Substitutions in a minibinder against a bacterial phosphate ABC transporter ATP-binding protein

The starting design was an 86-residue helical minibinder, modelled against the ATP-binding protein of a bacterial phosphate ABC transporter. All structures and binding outcomes described here were computed, and none was measured.

Target sequence: MAIISRSDRRERQSPASHVFGPAQETKGDLVVAQSLSNHENAKHVLEAKGLGIYYGDFRAVADVNIPIKRHKITAIIGPSGCGKSTLLRAFNRMNELVPGTNIEGEVLFDGENLYDSVVDPVEVRYRIGMVFQKPNPFPKSIYENIAWGARIHGFKGKMDDLVESCLRQAALWDEVKDKLNQSGLALSGGQQQRLCIARTLAVQPEVILMDEPASALDPIATLKIEELMQELKKNYTIVIVTHNMQQAARVSDYTAMMMLTDREAHSGTVIEFDETTRIFTNPKDKRTEDYVTGRFG

Starting binder sequence: MREALKKLQEFLKRVVAGDWSEEEKKELLEIMKDTLESLDKKERKKLRKKINRTFMVYRMMSGNEEIFKFFDEYEKVYEEVERERR

The binder's third helix made most of the contacts. Its Arg53, Thr54, Val57, Tyr58 and Met61 lay along a target surface formed by Met94, Leu97, Val122, Glu123, Arg125 and Tyr126, while Asn52, Met56, Arg59 and Met60 reached toward the target's Phe138, Trp148, Ile152, Arg199 and Val203. The fourth helix brought Glu65, Phe68 and Phe71 against the target's 138–140 loop, Trp148 and Ile152. From the first helix, Gln9 and Lys13 met the target's Asp120, Val122 and Leu97. Each mutant was made from, and compared with, the best design so far, called the reference.

Mutant 1. With tyrosine in place of Lys50 and isoleucine in place of Asn52, the binder's hold on the target was predicted to loosen greatly. Lys50 had made no steady contact, whereas Asn52 had hydrogen-bonded to the backbone of the target's Ile152. An isoleucine side chain cannot make that bond, but the mutant could not be placed reliably, so the cause stayed uncertain. The starting design remained the reference.

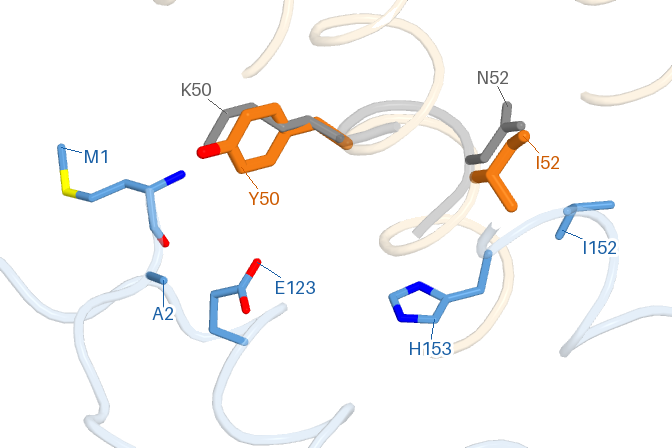
Isoleucine for Asn52 and tyrosine for Lys50, overlaid on the earlier pose near target Glu123, Ile152 and His153, with old side chains gray, new ones orange and target residues blue. Only one of the repeated predictions is pictured each time, with dashes for its possible hydrogen bonds; the text follows the consensus of the predictions, so the two can differ.

Mutant 2. Entry for aspartate in place of Lys13, arginine in place of Lys50 and isoleucine in place of Phe71. Predicted outcome: loss of affinity. Arg50 gained a salt bridge to the target's Asp120, but Asp13 only grazed its Leu97, and Ile71 kept its Trp148 while losing Ile152. The hydrogen bonds from binder Asn52 and Arg53 to target Ile152 and His153 also disappeared. The set was dropped.

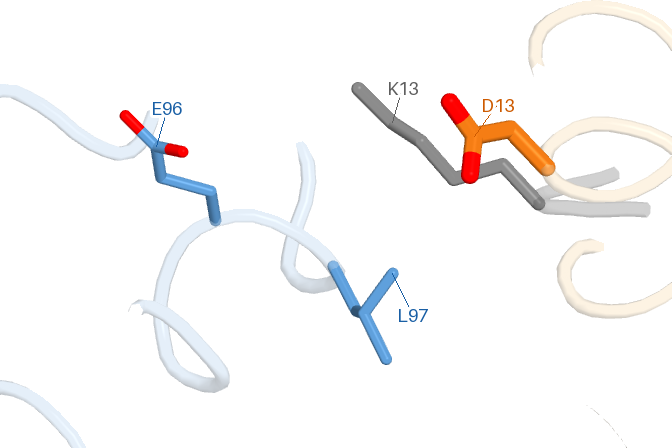
Aspartate in place of Lys13, with target Glu96 and Leu97.

Mutant 3. Note: valine in place of Phe71 was expected to weaken the complex. The phenyl ring had spanned the target's Trp148 and Ile152, but valine reached only Trp148. Binder Asn52 again lost its hydrogen bond, and Arg53 and Met60 left target Val122 and Arg199, respectively. This lone substitution, which was not kept, suggested that a short branched side chain covered too little of the hydrophobic patch.

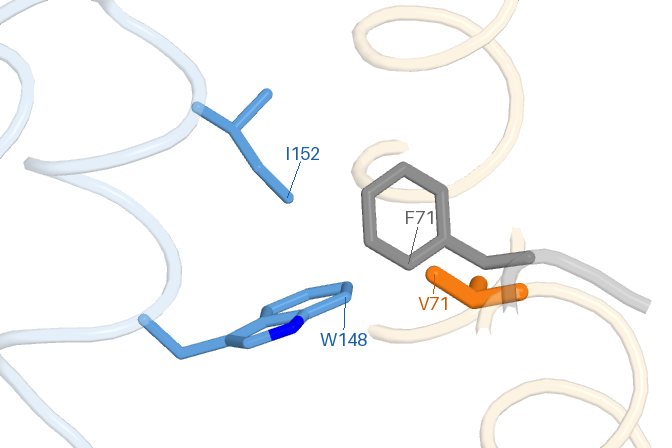
Valine in place of Phe71, with target Trp148 and Ile152.

Mutant 4. The form with arginine in place of Lys50 was predicted to grip the target about as tightly as the reference. Where lysine had found no steady partner, arginine formed salt bridges to the target's Asp120 and Glu123. Exposed charge pairs compete with water and may have yielded little net benefit. The reference was unchanged.

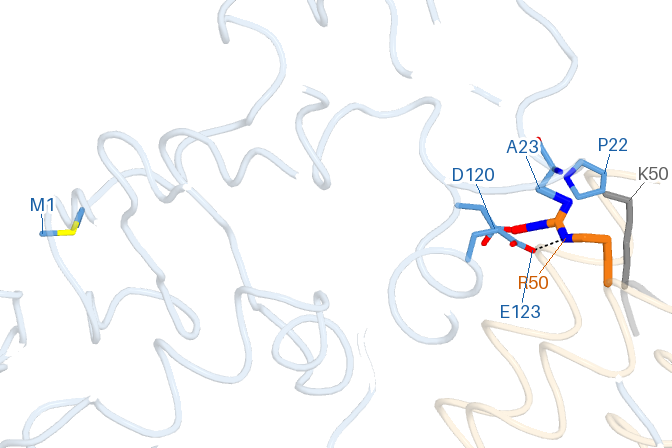
Arginine in place of Lys50, with target residues including Asp120 and Glu123.

Mutant 5. Provided tyrosine stood in place of Lys13, alanine in place of Val57 and glutamine in place of Arg59, the modelled hold loosened. Val57 had nestled among the target's Val122, Arg125 and Tyr126, whereas alanine merely brushed Arg125. Tyr13 met target Val98 and Pro99 instead of Leu97, and Gln59 stayed against Phe138. The binder shifted, and its Gln9 and Asn52 lost their hydrogen bonds. An underfilled site at position 57 was a plausible but unisolated cause, and nothing was retained.

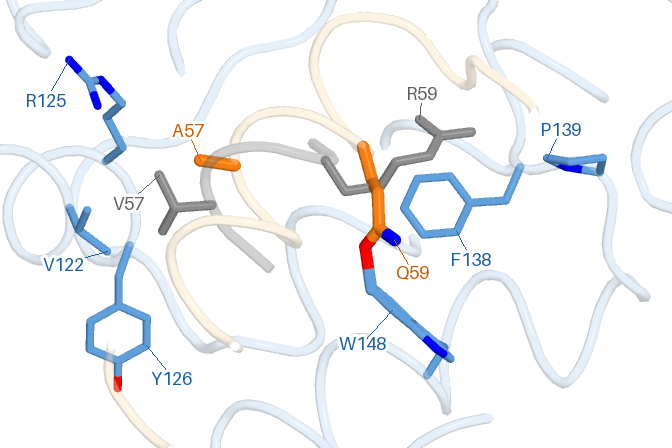
Glutamine for Arg59 and alanine for Val57, with target Val122, Arg125, Tyr126 and Phe138.

Mutant 6. Entry for tryptophan in place of Gln9 and leucine in place of Phe68. Predicted outcome: a large loss of affinity. Gln9 had hydrogen-bonded to the target's Asp120, and Phe68 had rested against its Phe138, Lys140 and Trp148. Crowding by tryptophan or loss of the phenyl ring could have been responsible, but no dependable binding geometry emerged to distinguish them. Both were discarded.

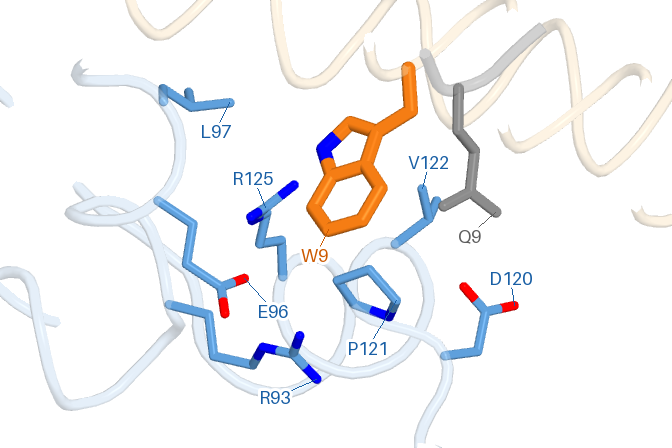
Tryptophan in place of Gln9, with target residues including Asp120, Pro121 and Val122.

Mutant 7. Note: glycine in place of Tyr58 was expected to weaken the complex severely. The tyrosine had lain against the target's Leu97 and hydrogen-bonded to its Arg125. Glycine offers neither interaction and tends to destabilize helices, so either effect may explain why the binder found no convincing position. Tyr58 stayed.

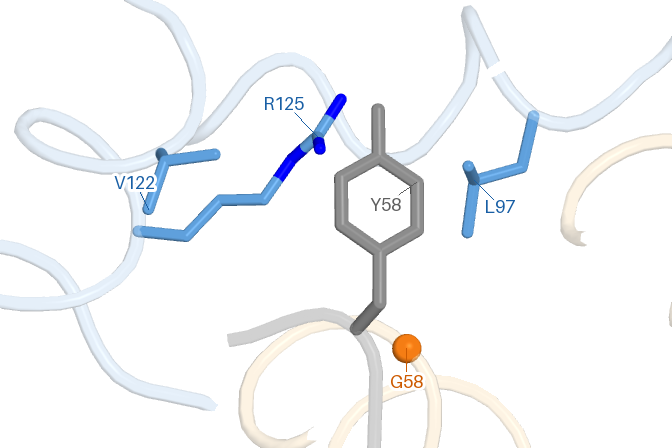
Glycine in place of Tyr58, with target Leu97, Val122 and Arg125.

Mutant 8. The form with glutamate in place of Thr54, tyrosine in place of Val57 and aspartate in place of Phe71 was predicted to grip far less tightly. Thr54 and Val57 had both touched the target's Val122, and Phe71 its Trp148 and Ile152. The substitutions put negative charges at nonpolar contacts and a large ring where valine had fitted. Any might have been disruptive, but the modelled arrangement was too uncertain to tell, and the mutant was set aside.

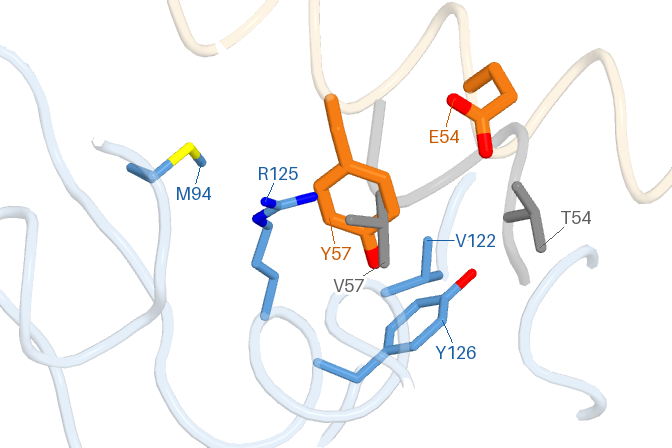
Tyrosine for Val57 and glutamate for Thr54, with target Met94, Val122, Arg125 and Tyr126.

Mutant 9. With methionine in place of Lys50, phenylalanine in place of Met61 and tryptophan in place of Phe71, the predicted hold stayed about the same. Met50 found no lasting partner. Phe61 kept the target's Met94, Leu97 and Arg125 and added Phe132, while Trp71 still spanned Trp148 and Ile152. Elsewhere, binder Arg53 gained a backbone hydrogen bond to target Tyr126, while binder Asn52 lost its bond. The larger rings appeared tolerated but were not adopted.

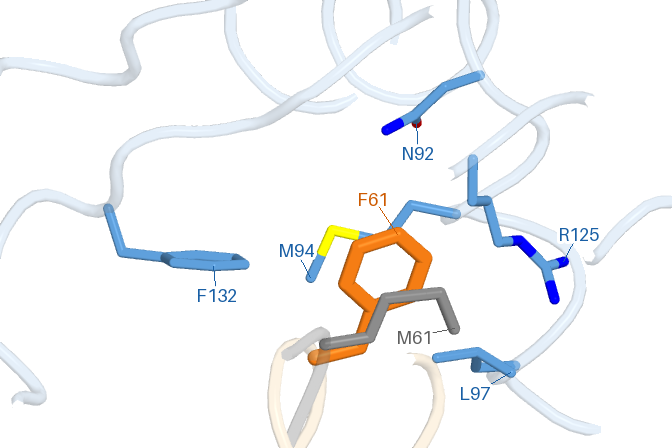
Phenylalanine in place of Met61, with target Met94, Leu97, Arg125 and Phe132.

Mutant 10. Entry for glycine in place of Arg59. Predicted outcome: gain of affinity. Arginine had leaned on the target's Phe138, which glycine scarcely reached, and binder Met61 lost touch with target Arg125. These losses did not explain the gain. Possibly, removing a long charged side chain let the helix settle more easily beside the target's loop. This mutant became the reference.

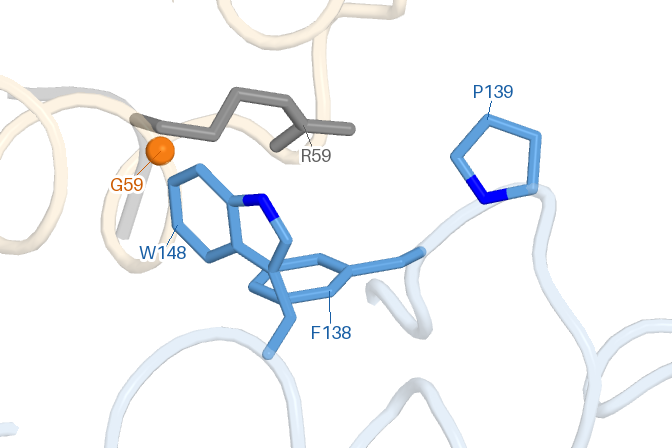
Glycine in place of Arg59, with target Phe138, Pro139 and Trp148.

Mutant 11. Note: histidine in place of Met56, together with tyrosine in place of Gly59, was expected to weaken the complex greatly. His56 kept most of methionine's partners but lost the target's Tyr126, and it brought a polar ring into largely hydrophobic surroundings. Tyr59 reached target Phe138, Lys140 and Trp148, while binder Phe68 lost Phe138 and Pro139, suggesting that the two rings competed for space. Neither substitution was kept.

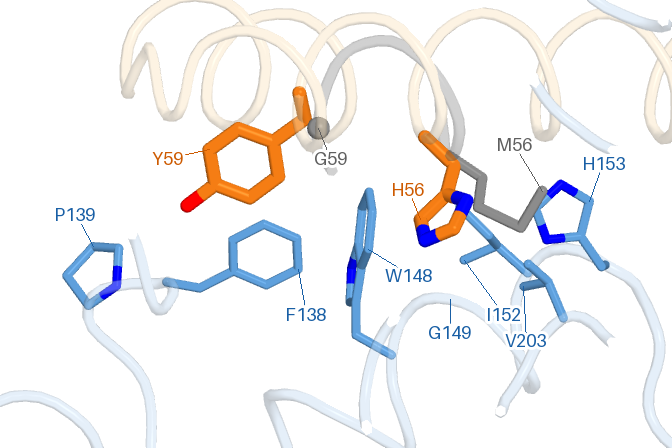
Histidine for Met56 and tyrosine for Gly59, with target residues including Phe138, Trp148 and Ile152.

Mutant 12. The form with asparagine in place of Val57 and serine in place of Phe68 was predicted to grip much less tightly. Asn57 retained the target's Val122 but lost Arg125 and Tyr126. Ser68 only skimmed target Phe138 and Pro139, giving up Lys140 and Trp148. The binder moved, and its Gln9 left the target. Small polar side chains probably could not replace the nonpolar surface removed at these sites. The reference stood.

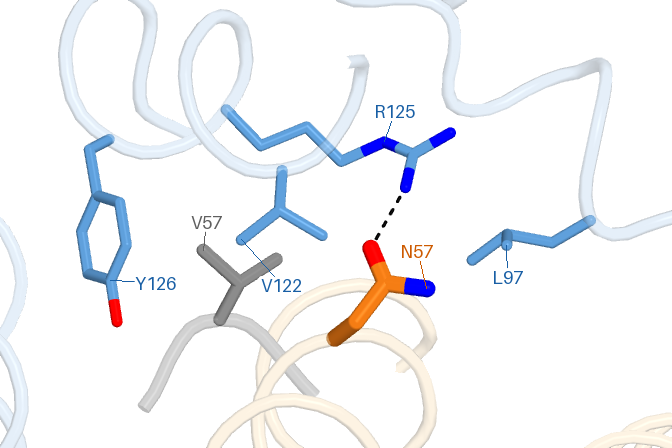
Asparagine in place of Val57, with target Leu97, Val122, Arg125 and Tyr126.

Mutant 13. Provided leucine stood in place of Met60 and tyrosine in place of Phe71, the computed hold was essentially unchanged. Leu60 kept the target's Phe138 and Arg199 and added Val203, while Tyr71 covered Trp148 and Ile152 as phenylalanine had. Both preserved the character of the original side chain, which likely explained the tolerance. They were not carried forward.

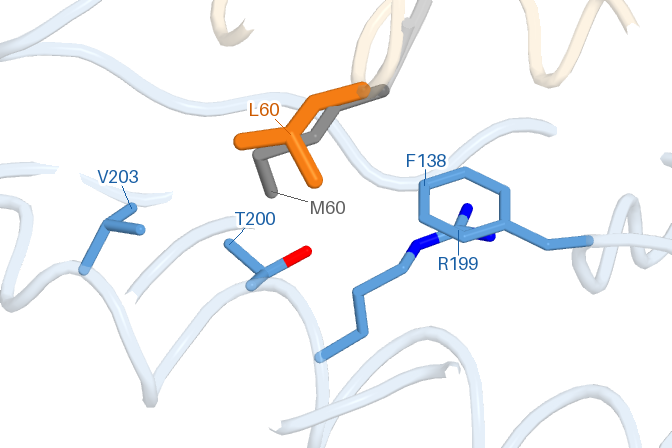
Leucine in place of Met60, with target Phe138, Arg199, Thr200 and Val203.

Mutant 14. Entry for tyrosine in place of Gln9, isoleucine in place of Met61 and tyrosine in place of Phe68. Predicted outcome: loss of affinity. Tyr9 traded the hydrogen bond to target Asp120 for contact with Pro121. Ile61 gained target Phe132 but lost Leu97 and a backbone hydrogen bond to Asn136. Binder Tyr68 and Met60 both lost target Phe138, although Met60 gained a backbone hydrogen bond to Arg199. Poorer coverage of Phe138 may have contributed, and the set was dropped.

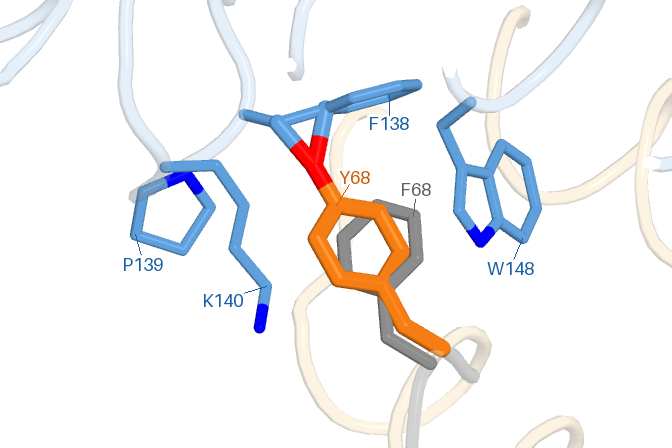
Tyrosine in place of Phe68, with target Phe138, Pro139, Lys140 and Trp148.

Mutant 15. Note: aspartate in place of Lys13, tyrosine in place of Met56 and histidine in place of Tyr78 were together expected to strengthen the complex. Tyr56 kept the target's Tyr126, Trp148, Gly149, Ile152 and Val203, and exchanged His153 for Phe138. Asp13 hardly touched target Leu97, and position 78 had no steady contact before or after. As the binder shifted, its Met60 moved from target Arg199 to Phe132, and its Phe71 left Ile152. Better filling by Tyr56 seemed the likeliest explanation, though it was not tested alone. All three entered the reference.

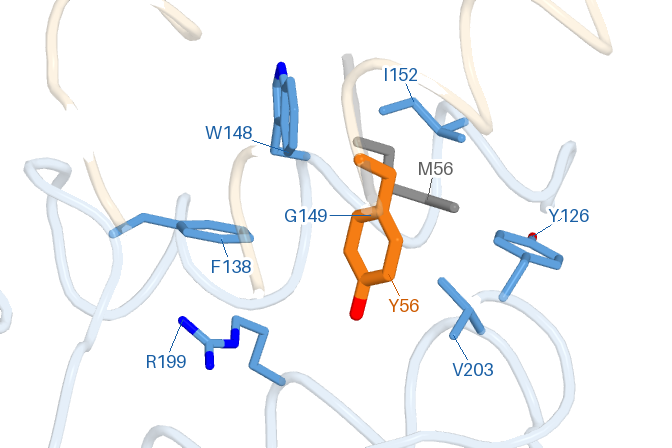
Tyrosine in place of Met56, with target residues including Tyr126, Phe138, Trp148 and Arg199.

Mutant 16. The form with glutamine in place of Asn52 and alanine in place of Gly63 was predicted to grip more tightly. Gln52 stayed against the target's Ile152. In a binder loop, Gly63 had only grazed target Pro139, whereas Ala63 rested on Asn136. The binder shifted again: its Tyr56 hydrogen-bonded to the backbone of target Arg199, and its Met60 and Phe71 regained Arg199 and Ile152, although Gln9 lost its bond to target Asp120. Improved seating may have explained the gain, which could not be assigned to either substitution. Both were kept.

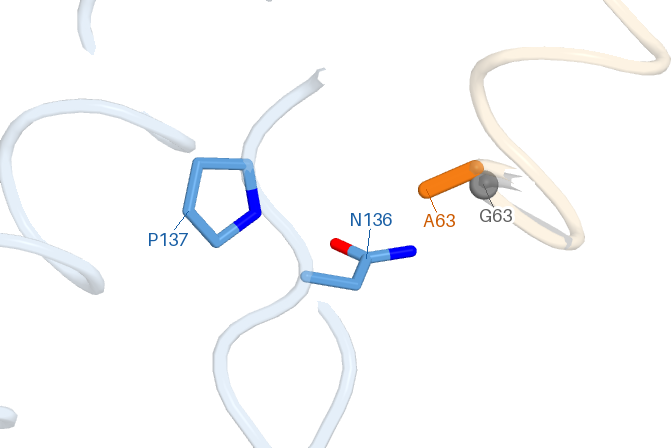
Alanine in place of Gly63, with target Asn136 and Pro137.

Mutant 16 was the best design overall, with a confidently modelled interface and far better predicted binding than the start. It carried Asp13, Gln52, Tyr56, Gly59, Ala63 and His78.

Final binder sequence: MREALKKLQEFLDRVVAGDWSEEEKKELLEIMKDTLESLDKKERKKLRKKIQRTFYVYGMMSANEEIFKFFDEYEKVHEEVERERR

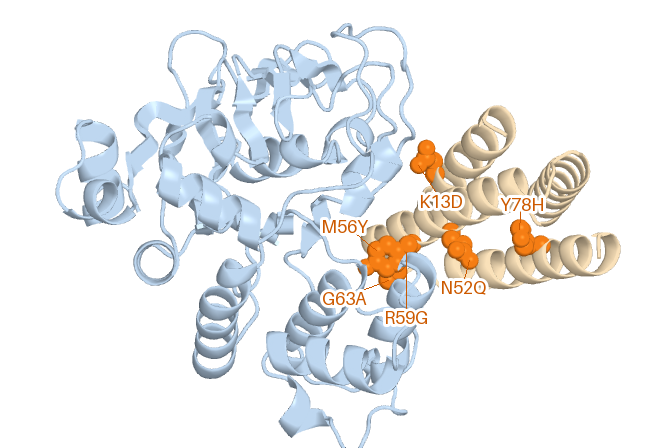
The final complex, with the target pale blue, the binder pale orange and side chains that differ from the start as orange spheres.

For this target, the predictions favored a hydrophobic binder face centered on positions 56, 57, 60, 61, 68 and 71. They favored tyrosine at 56, among the target's Tyr126, Phe138 and Trp148, and valine at 57, against its Val122, Arg125 and Tyr126. Position 68 did best as phenylalanine beside the target's 138–140 loop, and 71 as an aromatic residue across Trp148 and Ile152. Methionine suited 60 and 61, with leucine and phenylalanine, respectively, apparently tolerated. Glycine was preferred at 59, and the best design paired Ala63 with Gln52 and retained Arg53's salt bridge to target Glu123.

The predictions argued against shrinking Phe71 and against glycine at 58, even though Tyr58 was not among the final contacts. Less certainly, since these came only in combinations, they disfavored bulk at 9 or 59, histidine at 56, and each replacement tried for Val57 or Phe68. Extra salt bridges from position 50 brought no evident predicted benefit.